The target is a PAS domain-containing protein from Alphaproteobacteria.

Target sequence: MDLPLPLIPHLVVIDVVGSPMDFRCRFWGTWHVQFHGYDQTNKLVSELDPPPYSELLSQQYKHTIKMREPQLFVQRIPVKRDLWAITELSRFPLSNDGETVTNILSVELPFGDTSEVHEYFSGPD

Starting nanobody, numbered sequentially along the chain: EVQLVESGGGLVQPGGSLRLSCAASGFTISSYRMAWFRQAPGKEREFVAESFNRDSTVYGASVVGRFTMSRDDSKNTVYLQMNSLRAEDTAVYYCAATPSSSRSFDYDYWGQGTLVTVSS

Predicted starting complex, target first:
Amino acid sequence: MDLPLPLIPHLVVIDVVGSPMDFRCRFWGTWHVQFHGYDQTNKLVSELDPPPYSELLSQQYKHTIKMREPQLFVQRIPVKRDLWAITELSRFPLSNDGETVTNILSVELPFGDTSEVHEYFSGPD
Amino acid sequence: EVQLVESGGGLVQPGGSLRLSCAASGFTISSYRMAWFRQAPGKEREFVAESFNRDSTVYGASVVGRFTMSRDDSKNTVYLQMNSLRAEDTAVYYCAATPSSSRSFDYDYWGQGTLVTVSS
Repeated sequence: MDLPLPLIPHLVVIDVVGSPMDFRCRFWGTWHVQFHGYDQTNKLVSELDPPPYSELLSQQYKHTIKMREPQLFVQRIPVKRDLWAITELSRFPLSNDGETVTNILSVELPFGDTSEVHEYFSGPD
Repeated sequence: EVQLVESGGGLVQPGGSLRLSCAASGFTISSYRMAWFRQAPGKEREFVAESFNRDSTVYGASVVGRFTMSRDDSKNTVYLQMNSLRAEDTAVYYCAATPSSSRSFDYDYWGQGTLVTVSS
């Protein structure tokens, strides 16, 4: 799958690994580092903190595997006390043989007025 | 005892809107994943939407952009706002729930369903 260059910073790629099923981050795009403040590259989802975050990601990845087609998630993300941004997160299940999902690609984009998000990150708070 | 009770179904014309409700009792929805499924006659049950928590929701491809799921914690209720309805949306709609900590692909609790008919 070819992604437009402007979307690559918004990309996360995970490998489906292990028995029992787990997920390892292969690629954590630079937008995610800047927006979320951390880099998950090479980390296992089962080992992420806090546990509710680990559980949420695992559930979303497992859901995407079960559905075997692109899935759209809508998320509320705090950007400031009592101020939220909405993001859209598309997850794409990938298979080398058409049968077993081996990877999941995720692209996350702000869903709303980007000027509000820009003002937040540019402000003196 | 856990119960999920759907309501709001009915007859609507193509292009119309309906809002479904699923009132939960016996648990607090804030600690549960809540989902909507639908089943048309002669078809397998189809995933519609799931709220993982108050902040994260996933939609099935056939309804994305048209349906919106939401929660009202004060009423212990989830909603499905259905806009731009099509004949293909005709089905019995079911609410389902499982604890947020569940590692199962299945849901522990299901409602009885509410019928939505989209017909001119």

Every structure and change in binding described here was computed, not measured.

## Design 1: S56A, V58Y, S101R and F105Y

With S56A, V58Y, S101R and F105Y, the nanobody was expected to bind far less tightly. In CDR2, Ser56 had touched target Leu56 and hydrogen-bonded to Gln60, while Val58 lay against target His63 and Phe73. In CDR3, Ser101 had grazed target Gln59, and Phe105 rested on target Lys62 and Lys66. The mutant could not be placed reliably, and no single mutation could be blamed.

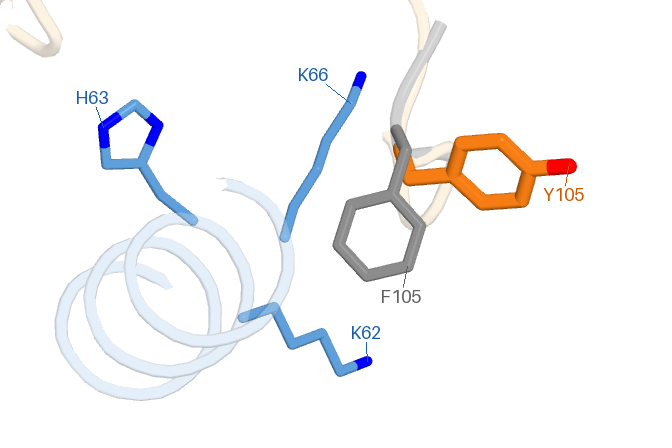
F105Y overlaid on the earlier pose by target Lys62, His63 and Lys66, with the old side chain gray, the new one orange and target residues blue. These views use one predicted model apiece and draw its polar contacts as dashes; the text follows the consensus of the predictions, so the two can differ.

## Design 2: S102N

Following S102N, the predicted complex was much less stable than the starting one. Ser102 in CDR3 had only brushed target Gln59, yet asparagine left the binding mode uncertain. So light a contact did not explain the drop.

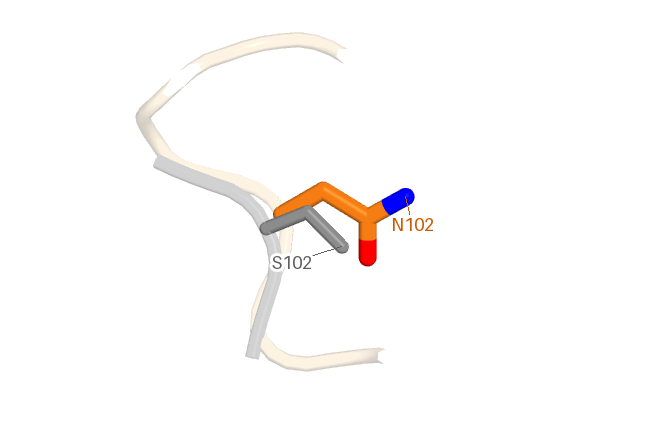
S102N, with no target residue near enough to show.

## Design 3: F105T

Modelled binding went up after F105T. Threonine kept the backbone hydrogen bond and packing with target Lys66, though it gave up the ring's contact with Lys62. A small polar residue may have suited these charged neighbors better than an aromatic one. This design became the current lead.

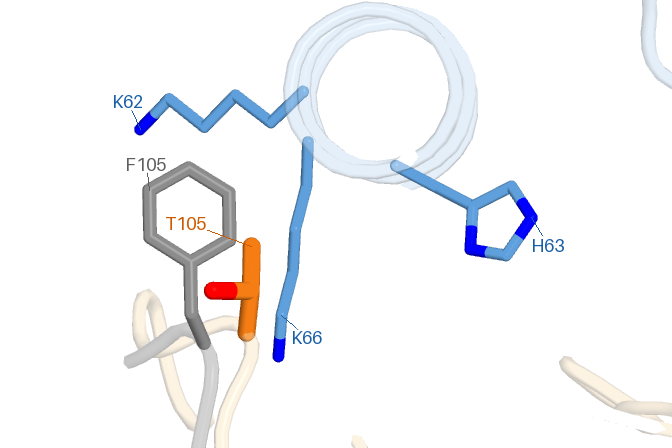
F105T beside target Lys62, His63 and Lys66.

## Design 4: R33V

With R33V in place, the nanobody was predicted to underperform the current lead. Valine at this CDR1 position still touched target Gln59, as arginine had, but contacts shifted elsewhere. CDR3 gained backbone hydrogen bonds to target Gln59 and Lys62, while binder Tyr59 lost its hold on target Leu72 and Val74. That loss may have outweighed the gains.

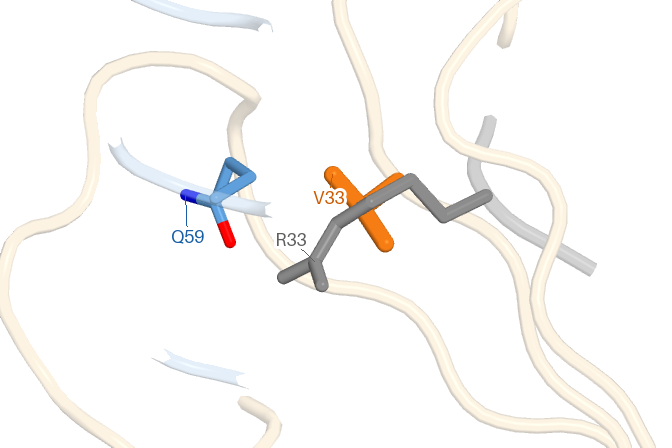
R33V next to target Gln59.

## Design 5: S56K

With S56K, binding was expected to be much weaker, and no dependable pose emerged. Binder Ser56 had hydrogen-bonded to target Gln60, close to Leu56 and Phe73. A long, positively charged side chain was probably a poor match for this partly hydrophobic patch.

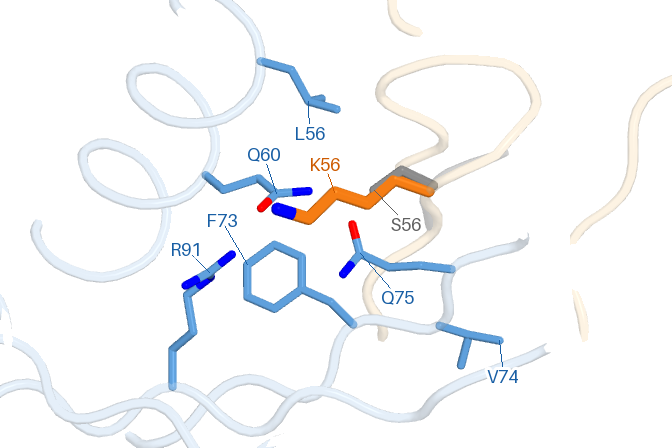
S56K overlaid on the earlier pose among target Leu56, Gln60, Phe73, Val74, Gln75 and Arg91.

## Design 6: S100V

Following S100V, the computed complex was far less stable, with no clear binding mode. Ser100 in CDR3 had made a backbone hydrogen bond to target Gln59. Valine has the same backbone atoms, so its branched side chain may have disturbed the loop's shape instead.

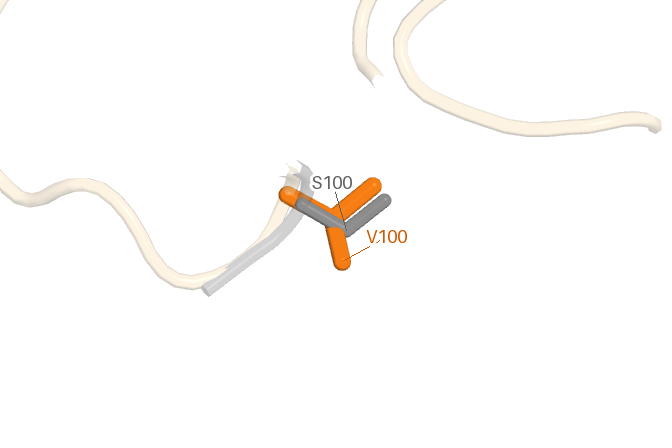
S100V, with no target residue within drawing range.

## Design 7: F52G

Predicted binding fell sharply after F52G. Phe52 in CDR2 had nestled against target Leu56, Gln59, Gln60 and Phe73, bridging a helix and a strand. Glycine offered no side chain to fill that space, which likely explained why the nanobody no longer settled into a credible pose.

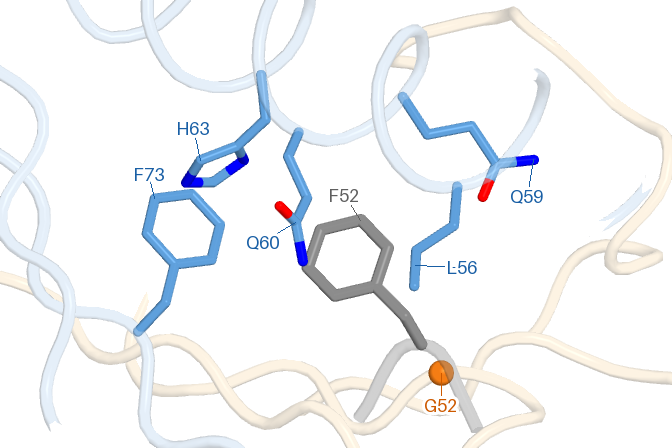
F52G overlaid on the earlier pose, facing target Leu56, Gln59, Gln60, His63 and Phe73.

## Design 8: D55G

With D55G in place, the nanobody was predicted to fall far behind the current lead, and its position became uncertain. Asp55 in CDR2 had held target Arg76 through packing, a salt bridge and a backbone hydrogen bond. Glycine removed the charge and added flexibility, and either could have loosened that grip.

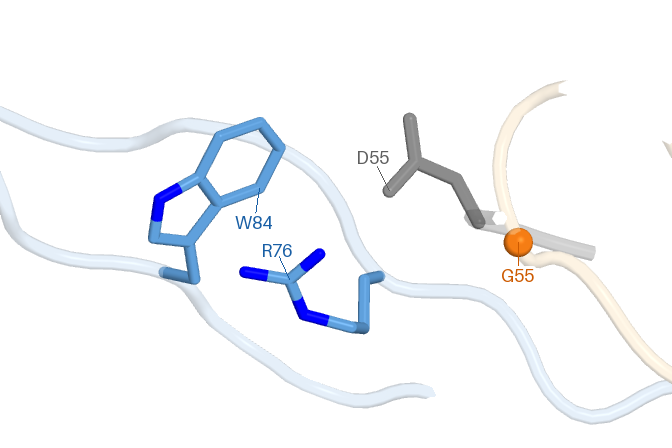
D55G overlaid on the earlier pose near target Arg76 and Trp84.

## Design 9: R103E

With R103E, the nanobody was expected to bind more tightly. Arg103 in CDR3 had no lasting target contact, and glutamate only grazed target Lys62. The benefit was plausibly electrostatic, since a negative charge replaced a positive one near a lysine-bearing helix. This design, carrying F105T and R103E, became the current lead.

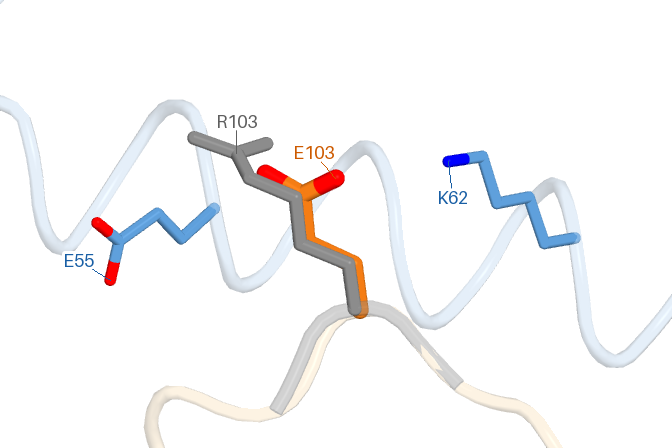
R103E near target Glu55 and Lys62.

## Design 10: V58W

Following V58W, the modelled complex was much less stable. Tryptophan still touched target His63 and Phe73, but the nanobody shifted. Despite new contacts elsewhere, binder Phe52 came away from target Gln60 and Phe73, and framework Phe47 left target Met67. The large ring seemed to make room at its neighbors' expense.

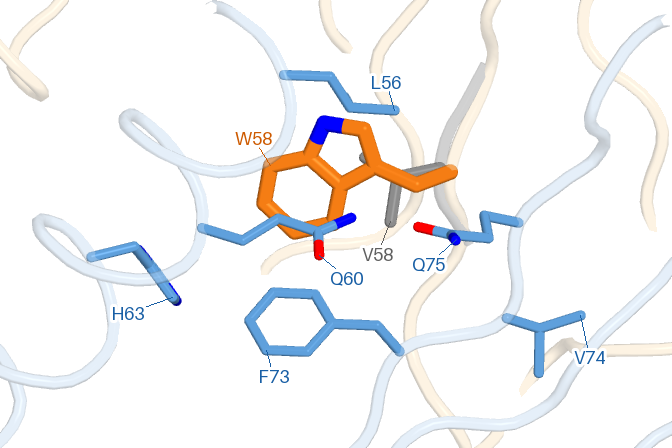
V58W with the old binder overlaid on the new pose, near target Leu56, Gln60, His63, Phe73, Val74 and Gln75.

## Design 11: V58I

Computed binding dropped steeply after V58I, and no trustworthy pose remained. Isoleucine adds just one carbon to valine. Together with the tryptophan result, this suggested that the space against target His63 and Phe73 had little room to spare.

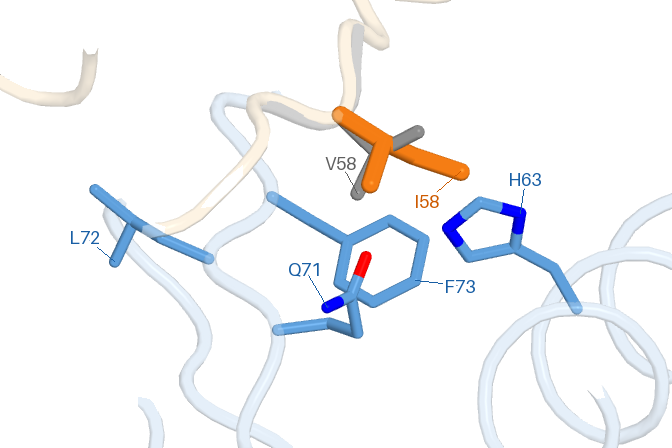
V58I overlaid on the earlier pose beside target His63, Gln71, Leu72 and Phe73.

## Design 12: N53L

With N53L in place, the nanobody was predicted to trail the current lead badly. Asn53 in CDR2 had skimmed target Leu56, whereas leucine made no stable contact. Neighbors gained some packing, but binder Asp55 lost its salt bridge to target Arg76, and binder Arg33 and Thr105 lost contacts too. Asparagine may have been supporting the CDR2 turn.

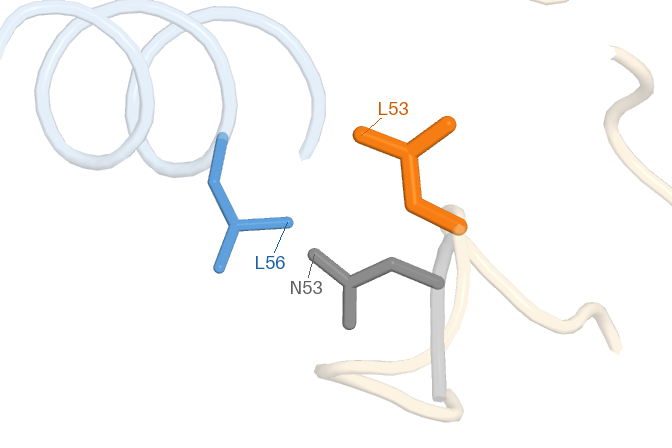
N53L near target Leu56.

## Design 13: D106Y

With D106Y, the nanobody was expected to bind less tightly. Asp106 in CDR3 had formed a salt bridge with target Lys66, and tyrosine found no lasting partner. Binder Glu103 gained a salt bridge to target Lys62, but this apparently did not make up for the lost charge pair.

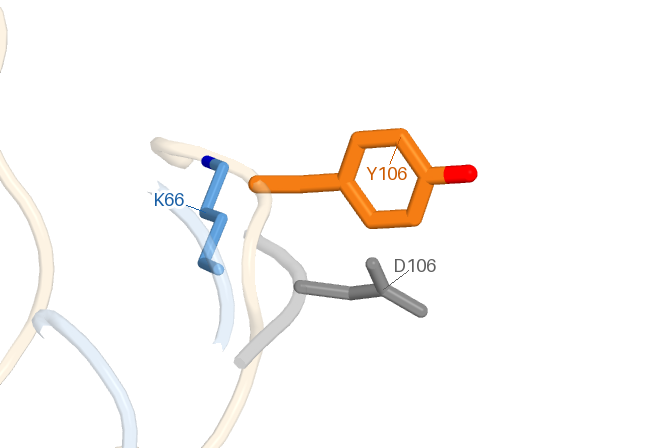
D106Y beside target Lys66.

## Design 14: F52Y

Following F52Y, the predicted complex was far less stable, and its geometry was doubtful. The mutation added only a hydroxyl to the ring lying against target Leu56, Gln59, Gln60 and Phe73. That snug site may have lacked the space or a hydrogen-bond partner for it.

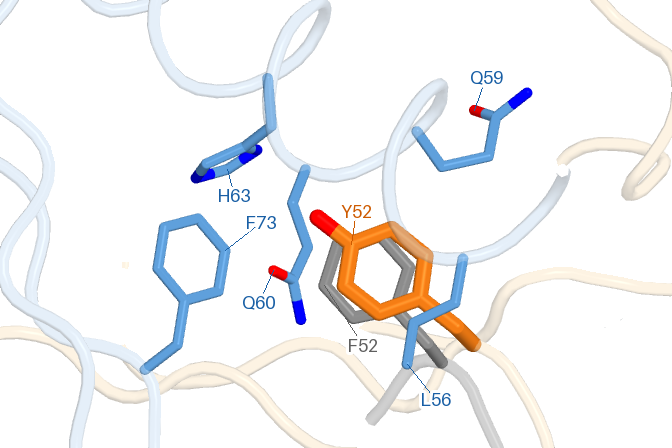
F52Y among target Leu56, Gln59, Gln60, His63 and Phe73.

## Design 15: Y59E

Modelled binding declined steeply after Y59E. Glutamate kept this CDR2 position's backbone hydrogen bond to target Leu72 but lost the ring's packing on Val74. The salt bridge from binder Asp55 to target Arg76 also disappeared. Backbone pairing alone seemed insufficient without a side chain to cover the hydrophobic valine.

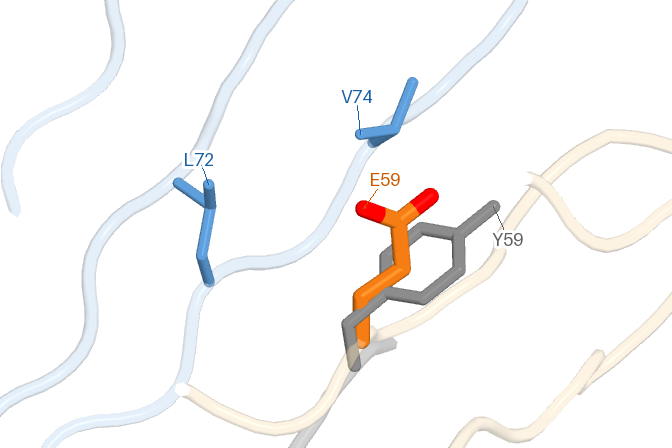
Y59E next to target Leu72 and Val74.

## Design 16: R33Y

With R33Y in place, the nanobody was predicted to do far worse than the current lead, and could not be positioned with confidence. Arg33 had rested on target Gln59. Both valine and tyrosine had now fallen short, hinting that arginine's charge or flexible reach mattered, though that one contact did not show how.

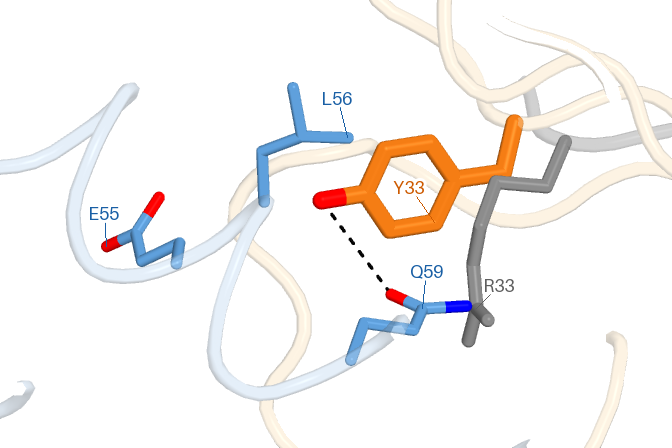
R33Y near target Glu55, Leu56 and Gln59.

## Design 17: F52M, S56L, T57D and Y59F

With F52M, S56L, T57D and Y59F, all in CDR2, the nanobody was expected to bind more tightly than the current lead. Met52 kept the target contacts of Phe52. Binder Leu56 traded serine's hydrogen bond for packing against target Leu56, Gln60, Phe73 and Gln75. Asp57 kept the backbone pairing with target Val74 and gained a salt bridge to Arg76, while binder Asp55 lost its own. Phe59 preserved tyrosine's contacts with target Leu72 and Val74, and binder Arg33 came off target Gln59.

Broader hydrophobic packing may have helped, but no mutation was tested alone, so none could take the credit. All four were carried forward.

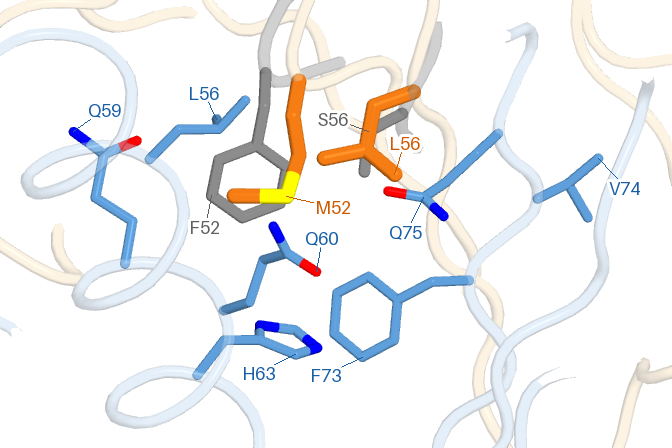
F52M and S56L among target Leu56, Gln59, Gln60, His63, Phe73, Val74 and Gln75.

## What this target wants

Design 17 was the best overall, combining F52M, S56L, T57D, Y59F, R103E and F105T. It had a confidently modelled interface and was predicted to bind far better than the starting nanobody.

Final sequence: EVQLVESGGGLVQPGGSLRLSCAASGFTISSYRMAWFRQAPGKEREFVAESMNRDLDVFGASVVGRFTMSRDDSKNTVYLQMNSLRAEDTAVYYCAATPSSSESTDYDYWGQGTLVTVSS

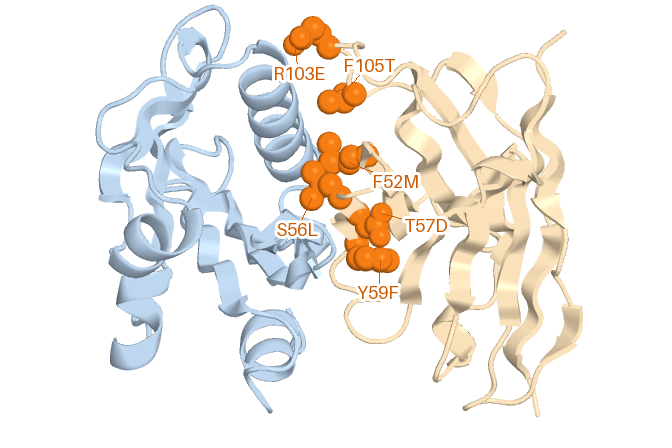
The final complex, with the target pale blue, the binder pale orange and side chains that differ from the start as orange spheres.

The predictions favored a CDR2 that paired its backbone with the target strand, with binder positions 55, 57 and 59 bonding to target Arg76, Val74 and Leu72. They also favored an aspartate within reach of Arg76 and an aromatic ring at binder position 59 to cover Val74.

Between that strand and the target helix, the preference was for well-fitted hydrophobic side chains: methionine or phenylalanine at binder position 52, leucine at 56 as part of the final combination, and valine at 58. Framework Phe47 and Val64 extended this surface onto target His63, Met67 and Leu72. Near target Lys62 and Lys66, the predictions favored acidic or small polar residues in CDR3, namely Glu103, Thr105 and Asp106.

They argued against glycine or tyrosine at binder position 52, lysine at 56, anything bulkier than valine at 58, glutamate at 59, and stripping the charge from Asp55 or Asp106. Binder Arg33, Asn53, Ser100 and Ser102 were best left alone: their contacts were modest, yet every replacement tried lowered predicted binding.